Interviewer: The surface this nanobody covers is mostly helical, and belongs to a DUF1836 domain-containing protein from Brevibacillus.

The target sequence, possibly a single domain, is: MSQEFTYYDWFLEQNLTSEQESKLNILLYLISDKLTHEKIVEDYDRKIRQTAPEFVHILDAPEITHELIITTLVANFQLTRESVSQMFEGMRNQGNFAKLAEFMKEYK

The starting binder is: QVQLVESGGGLVQPGGSLRLSCAASGIIYRIIYMGWYRQAPGKQRELVARSLNERHQRYADSVKGRFTISRDNDKSTVYLQMNSLKPEDTAVYYCNIFYQGRDYFDFGHSWGQGTQVTVSS

Predicted structure:
């Protein structure tokens, strides 16, 4: 019996650079925190602004939307919208990033 | 920074086996993956195997069925069991780690110094 496609299956298929791998993880955790309405600790806010300024629009967004998430992923990792959709399907199947994966369930 | 130490390389005859080990030390909150690359003289470094966990591994086509990657997360150690070795497996084998460090958003990569594997009669 074959296993379901997971986030790790998707991740292993990507040809991301080491820097992009690091930045992807930063972004996914940042989005997950914003969706759970947890306050970003001041030290982490500062670190994101210093080391990942391309994600400041996520950090400062008053509300996280589906389109904001997708356009950020597409632009920063040269992904297609289809690949991003596969990533979220993998997250749902695997159970990691659960709030983010559920939030993105309704996106087309 | 995270330091990686490889061991287990050496000289072996065709058809033989070797087990490589790589231990990571330093401040590690979470290991995202560990893996092995190799570089033969005159060639580019290539992925051999990568493990995100015990159920999610990727192997180069040339080693599938012969090599098995495994991890001991308690010891921050990755192993590569190499069976049915061939002369074309001769290379310097490098351990690699992608990890989350001290801070919540601290993600990094490190490489070992390499260990020589020579398959020759």
């Amino acid at each position: 019996m074959s296993q379901e496609f997971t986030y790790y299956d998707w991740f292993l298929e990507q040809n991301l650079t080491s820097e992009q791998e690091s930045k992807l993880n930063i972004l996914l955790y940042l989005i997950s925190d914003k969706l759970t309405h947890e306050k970003i600790v001041e030290d982490y806010d500062r670190k994101i602004r210093q080391t990942a300024p391309e994600f400041v629009h996520i950090l400062d967004a008053p509300e996280i939307t589906h389109e904001l998430i997708i356009t950020t992923l597409v632009a920063n990792f040269q992904l297609t919208r289809e690949s991003v959709s596969q990533m979220f399907e993998g997250m749902r199947n695997q159970g990691n990033f659960a709030k983010l994966a559920e939030f993105m369930k309704e996106y087309k | 920074q995270v330091q990686l130490v490889e061991s287990g390389g050496g000289l072996v005859q065709p058809g033989g086996s070797l087990r490589l080990s790589c231990a990571a030390s330093g401040i590690i909150y979470r290991i995202i993956y560990m893996g092995w690359y190799r570089q033969a003289p005159g060639k580019q470094r290539e992925l051999v195997a990568r493990s995100l966990n015990e159920r999610h591994q990727r192997y180069a086509d040339s080693v599938k069925g012969r090599f098995t990657i495994s991890r001991d997360n308690d010891k921050s150690t990755v192993y590569l069991q190499m069976n049915s070795l061939k002369p074309e497996d001769t290379a310097v084998y490098y351990c690699n780690i992608f990890y989350q460090g001290r801070d919540y958003f601290d993600f990094g990569h490190s490489w070992g110094q390499g260990t020589q594997v020579t398959v020759s009669s």

What does that surface offer?

Designer: Aromatic and aliphatic side chains, including Y8, L12, I26, Y29 and Y44, mixed with charged ones such as E21, D33 and K47. Numbering runs sequentially along each chain, without an antibody scheme. Every structure and effect here is predicted, and none is measured. Each trial is compared with the parent, the best design so far.

Interviewer: The first trial changes D to G at binder position 103, in CDR3. The aspartate forms a salt bridge with target K47. What happens?

Designer: Computed binding goes down, and no reliable pose emerges. Glycine cannot pair with the lysine, which may explain it.

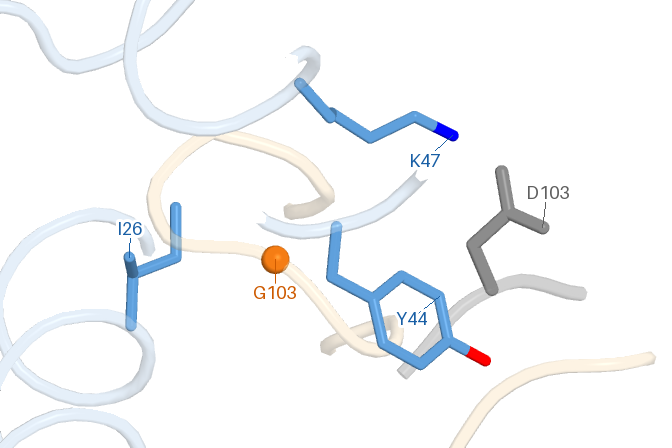
D to G at 103, overlaid on the parent's pose near target I26, Y44 and K47, with the old side chain gray, the new residue orange and the target blue. These views use one predicted model apiece and draw its polar contacts as dashes; the text goes by what most predictions agree on, which may be fewer bonds.

Interviewer: What about N to E at position 53, in CDR2, where the asparagine rests against target Y8?

Designer: That is predicted to be very damaging. The binder's placement becomes uncertain, so contacts offer no explanation, though a negative charge may be unwelcome here.

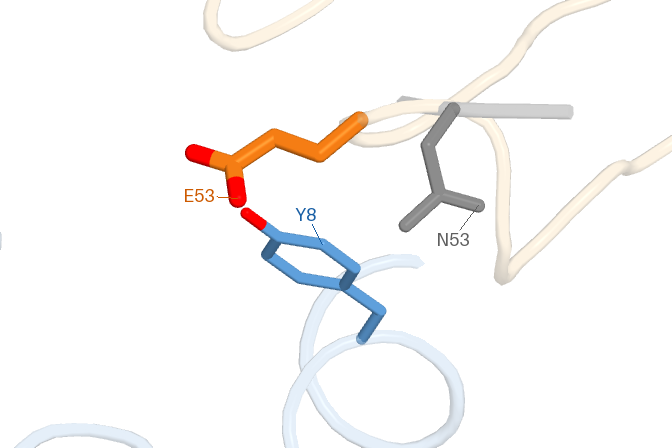
N to E at 53, overlaid on the parent's pose beside target Y8.

Interviewer: And D to Q at position 103, the partner of target K47?

Designer: The modelled interaction gets weaker, again without a dependable pose. Glutamine is polar but neutral, so together with glycine it suggests that the charge matters.

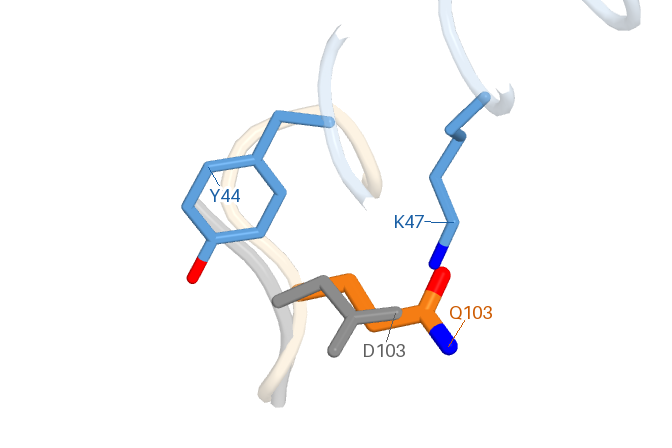
D to Q at 103, overlaid on the parent's pose near target Y44 and K47.

Interviewer: Next is R to K at position 58, in CDR2. The arginine lies against target L12 and hydrogen-bonds to its backbone.

Designer: This is expected to help, and it becomes the parent. Lysine keeps the hydrogen bond and gives up the packing, so the contacts leave the gain unexplained.

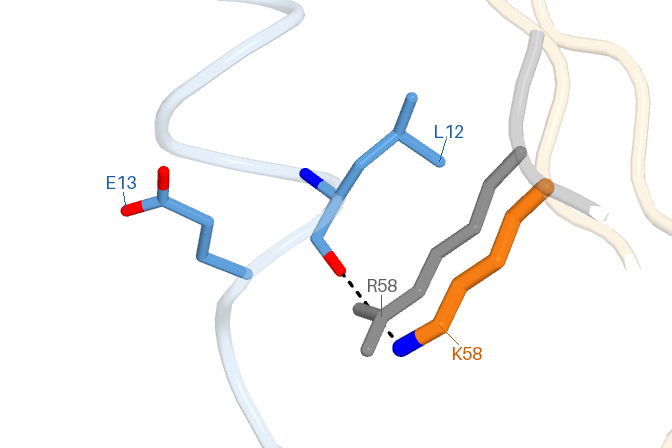
R to K at 58, with target L12 and E13.

Interviewer: How does L to V at position 52 fare? This CDR2 leucine sits against target Y8, F11 and L12.

Designer: Computed binding drops sharply. The pose shifts, leaving valine against target Y8 and Q94. Binder Y33 and R50 both let go of target E21, with R50 pairing with D9 instead, and binder I32 and Y33 move against Y8. Valine is probably too short to fill the hydrophobic patch.

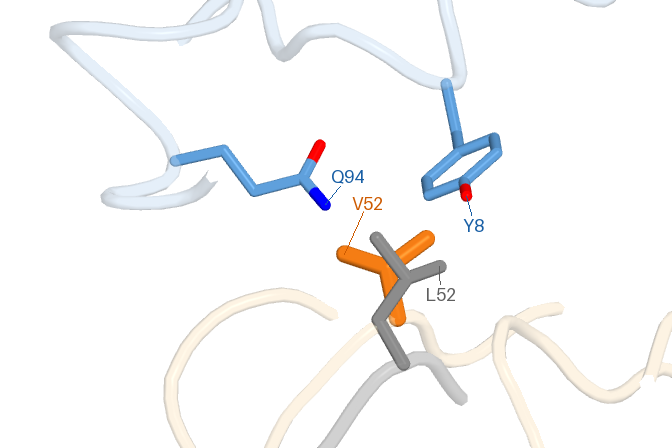
L to V at 52, with the parent overlaid on the new pose near target Y8 and Q94.

Interviewer: Now a group in the binder: Y to F at position 29, H to Y at 56, R to G at 102 and G to E at 108. H56 hydrogen-bonds to target T6 and touches Y8 and D9. G108 grazes target S22, and the others make no lasting contact.

Designer: Together they are expected to reduce affinity. Binder Y56 merely leans on T6, R50 loses its salt bridge to target E21, and K58 its bond to L12. The other three positions engage no more than before. No single change can be blamed.

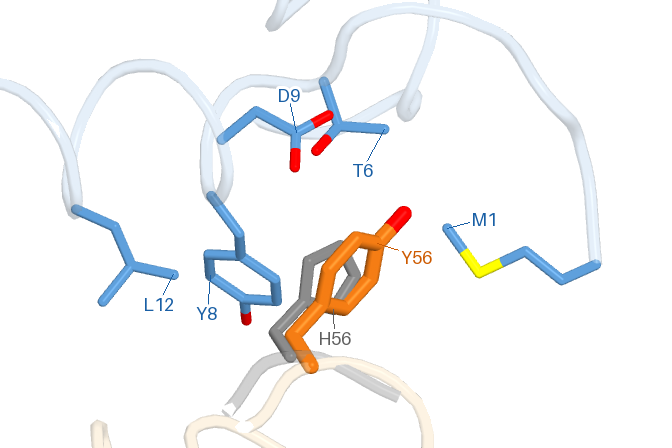
H to Y at 56, with target T6, Y8, D9 and L12.

Interviewer: What does D to G at position 103 do in this parent, where the aspartate touches target Y44 as well as pairing with K47?

Designer: The modelled interaction gets much weaker. Glycine only brushes Y44 and the salt bridge is gone, so losing both charge and packing is the likely cost.

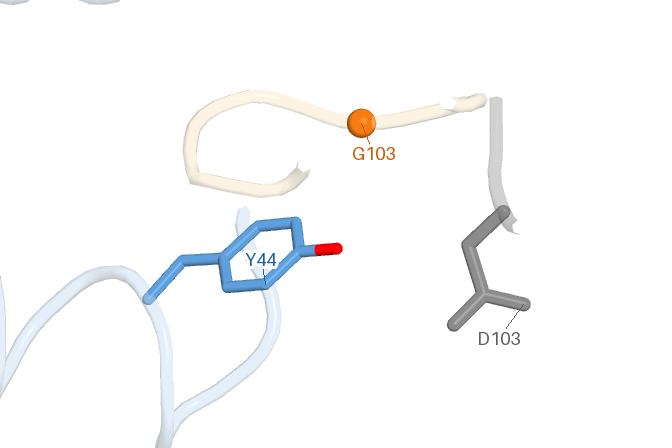
D to G at 103, with the parent overlaid on the new pose beside target Y44.

Interviewer: Next door is Y to R at position 104. The tyrosine contacts target Y29, D33 and Y44, hydrogen-bonding to D33.

Designer: Computed binding goes up substantially, making this the parent. Arginine still lies against both target tyrosines and now forms a salt bridge with D33. Its long chain and flat, charged tip seem to suit an acid flanked by aromatic rings.

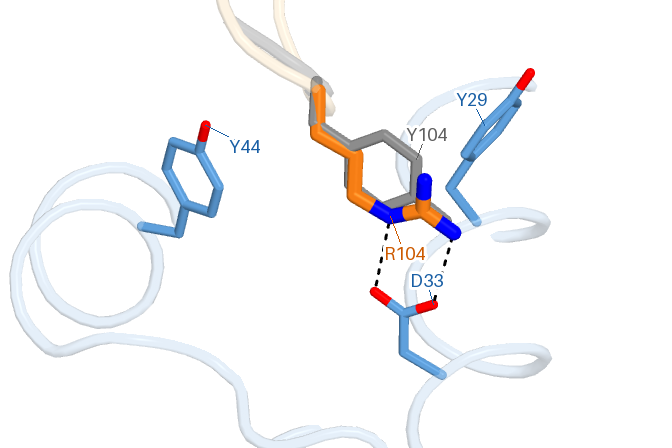
Y to R at 104, with target Y29, D33 and Y44.

Interviewer: Then F to L at position 107, in CDR3? The ring covers target S22, N25, I26 and Y29, while the backbone hydrogen-bonds to S22.

Designer: It is expected to hurt. Leucine touches only E21 and N25, and the backbone bond disappears. Binder R30, D103 and R104 also lose their respective contacts with target Y29, K47 and Y44. The ring may help seat the whole loop.

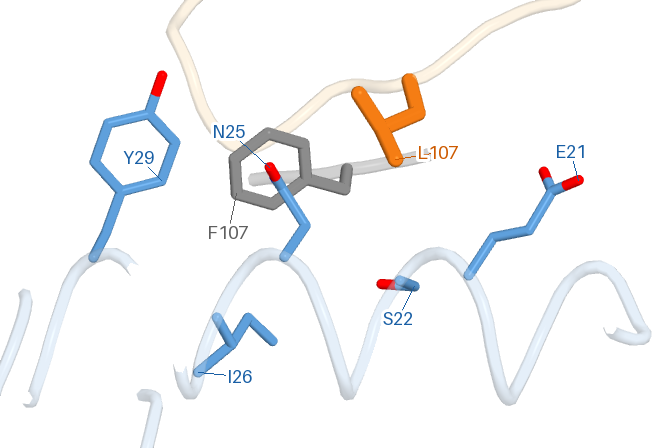
F to L at 107, with target E21, S22, N25, I26 and Y29.

Interviewer: Consider R to I at position 104, replacing the arginine that pairs with target D33 and rests on Y29 and Y44.

Designer: Predicted affinity falls steeply, and no trustworthy pose remains. Isoleucine offers D33 neither a charge nor a hydrogen bond, a plausible reason.

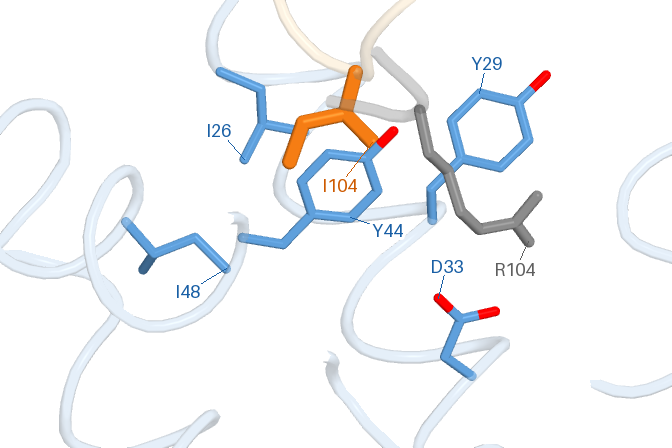
R to I at 104, with target Y29, D33 and Y44 among the neighbors.

Interviewer: In CDR1, what about Y to W at position 33? The tyrosine touches target F11 and E21 and hydrogen-bonds to E21.

Designer: The modelled interaction weakens. Tryptophan keeps both interactions with E21, but neither it nor binder F98 now packs against F11. The larger ring perhaps fits this space poorly.

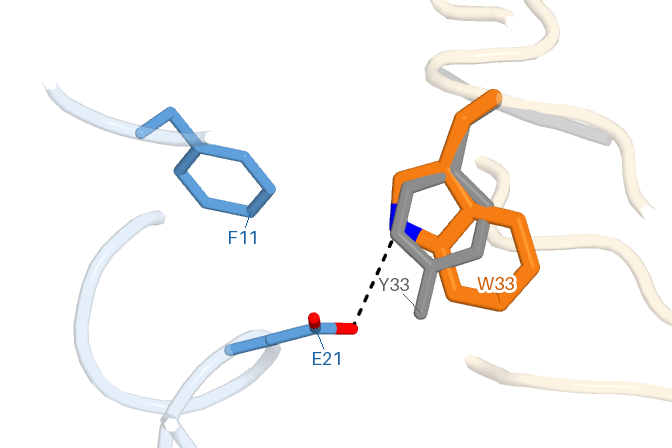
Y to W at 33, with target F11 and E21.

Interviewer: Another trial combines R to Y at position 30, L to F at 52, K to G at 58 and F to A at 98. On the target, R30 hydrogen-bonds to Y29, L52 touches Y8, F11 and L12, K58 bonds to L12's backbone, and F98 meets F11, E21 and S22.

Designer: The combination is predicted to be damaging. Binder F52 keeps the leucine's partners, but Y30 only skims target Y8, G58 hardly reaches L12, and A98 has no stable contact. Binder R50 picks up L12 while H56 leaves D9. The losses probably add up, but cannot be separated.

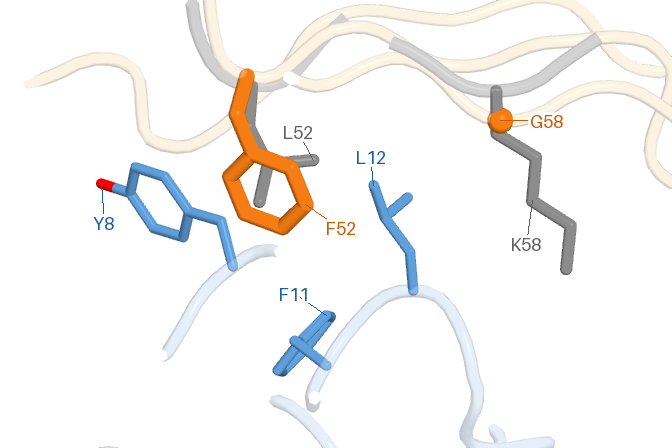
L to F at 52 and K to G at 58, with target Y8, F11 and L12.

Interviewer: Take Y to M at position 33, Q to W at 100, R to K at 104 and F to L at 107. On the target, Y33 holds F11 and E21, Q100 grazes Y29, R104 pairs with D33, and F107 spans S22 to Y29.

Designer: Computed binding goes far down, with no convincing pose. Leucine at 107 is already unfavorable alone, but the others' shares are unknown.

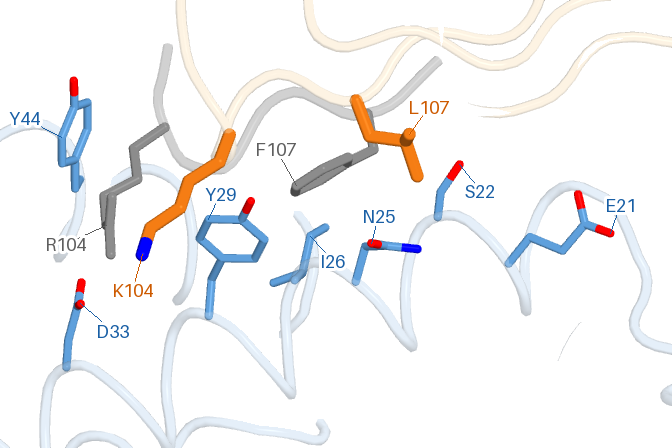
F to L at 107 and R to K at 104, overlaid on the parent's pose near target S22, N25, Y29, D33 and Y44.

Interviewer: What of H to F at position 56 alone? The histidine bonds to target T6 and contacts Y8 and D9.

Designer: That is expected to reduce affinity greatly. Phenylalanine touches T6 and Y8 without the hydrogen bond. Binder K58 gains packing on L12, but F98 loses target F11 and F107 its bond to S22. Tyrosine also misses the T6 bond, so histidine's compact, polar ring seems important.

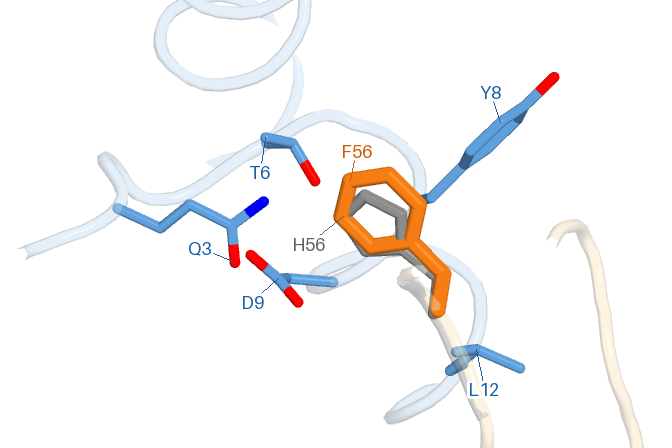
H to F at 56, with target T6, Y8, D9 and L12.

Interviewer: Now Y to E at position 33, R to S at 50, L to P at 52 and K to R at 58. Y33 and R50 both bind target E21, L52 covers Y8, F11 and L12, and K58 bonds to L12.

Designer: The modelled interaction becomes far weaker, and the pose is unresolved. Removing two partners of E21 while placing an acid nearby could be responsible, as could proline distorting CDR2.

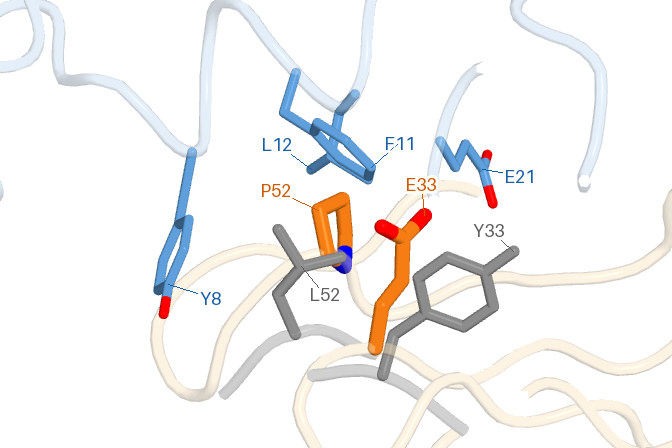
Y to E at 33 and L to P at 52, overlaid on the parent's pose near target Y8, F11, L12 and E21.

Interviewer: And F to Y at position 107, adding a hydroxyl to the ring that lies on target S22, N25, I26 and Y29?

Designer: Computed binding goes down. The packing survives, but the backbone bond to S22 is lost, as is binder R30's bond to target Y29. Leucine loses both too, suggesting that the fit depends closely on phenylalanine's shape.

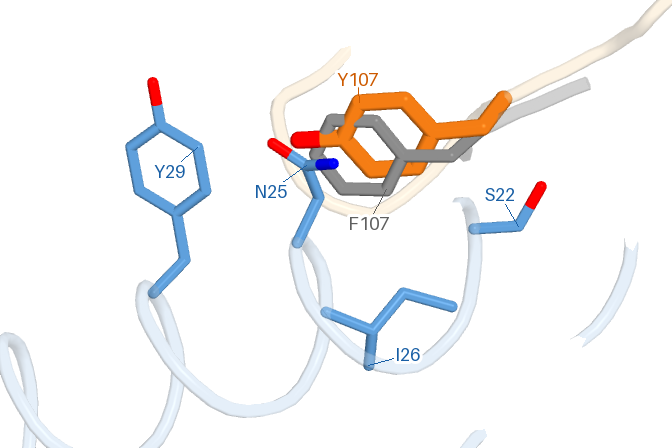
F to Y at 107, with target S22, N25, I26 and Y29.

Interviewer: What about binder Y to K at position 29, I to F at 32, N to S at 53 and R to G at 102? I32 brushes target N25, N53 rests on Y8, and the others have no persistent contact.

Designer: The set is predicted to be advantageous and becomes the parent. Binder F32 lightly touches target N25 and Y29, S53 stays on Y8, and K29 and G102 remain unengaged. Such small differences neither explain the gain nor single out one change.

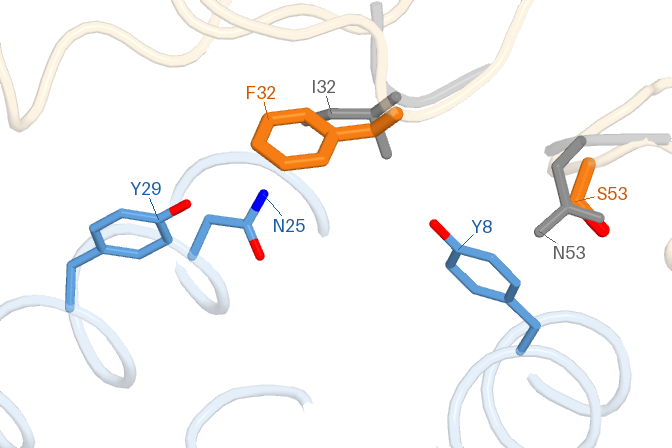
N to S at 53 and I to F at 32, with target Y8, N25 and Y29.

Interviewer: And D to N at position 106, a CDR3 aspartate that just reaches target K47?

Designer: It is predicted to be tolerated, with essentially no difference, so the parent stays. Asparagine makes no regular contact, suggesting that the original touch contributes little.

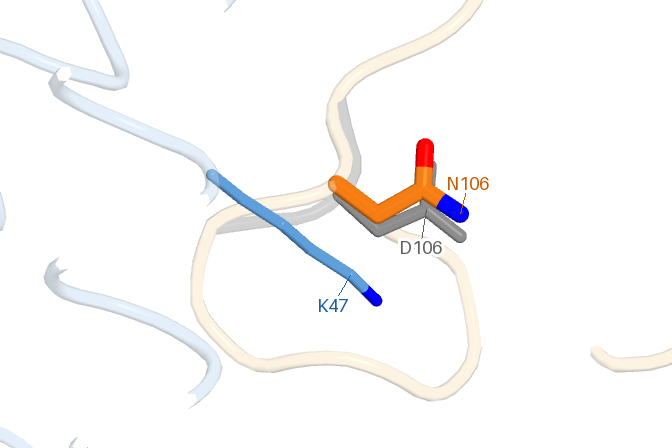
D to N at 106, near target K47.

Interviewer: Which design comes out best overall?

Designer: The one carrying K29, F32, S53, K58, G102 and R104. Its computed binding is far above the start's, and its interface is confidently modelled.

Its sequence is: QVQLVESGGGLVQPGGSLRLSCAASGIIKRIFYMGWYRQAPGKQRELVARSLSERHQKYADSVKGRFTISRDNDKSTVYLQMNSLKPEDTAVYYCNIFYQGGDRFDFGHSWGQGTQVTVSS

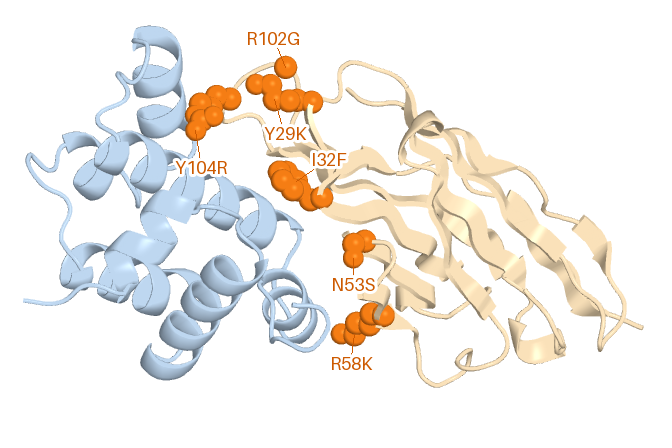
The whole final complex, with the target pale blue, the binder pale orange and side chains that differ from the start as orange spheres.

Interviewer: What does this target want from a binder?

Designer: In CDR3, the predictions favor arginine at 104 for target D33 and its flanking tyrosines, and phenylalanine at 107 across S22 to Y29. They favor aspartate at 103, although the final model shows it against Y44 without the K47 salt bridge. Binder F105 covers target I26, Y29, L30, Y44 and I48, but no trial varies it.

Around target E21, the models retain binder Y33, R50, F98 and H109. Over target Y8, F11 and L12, they favor leucine at 52, with histidine at 56 bonding to T6, a small neutral residue at 53 and lysine at 58.

They argue against shortening 52, an acid at 53, phenylalanine at 56, tryptophan at 33, removing the charge at 103 or 104, and even conservative replacements at 107.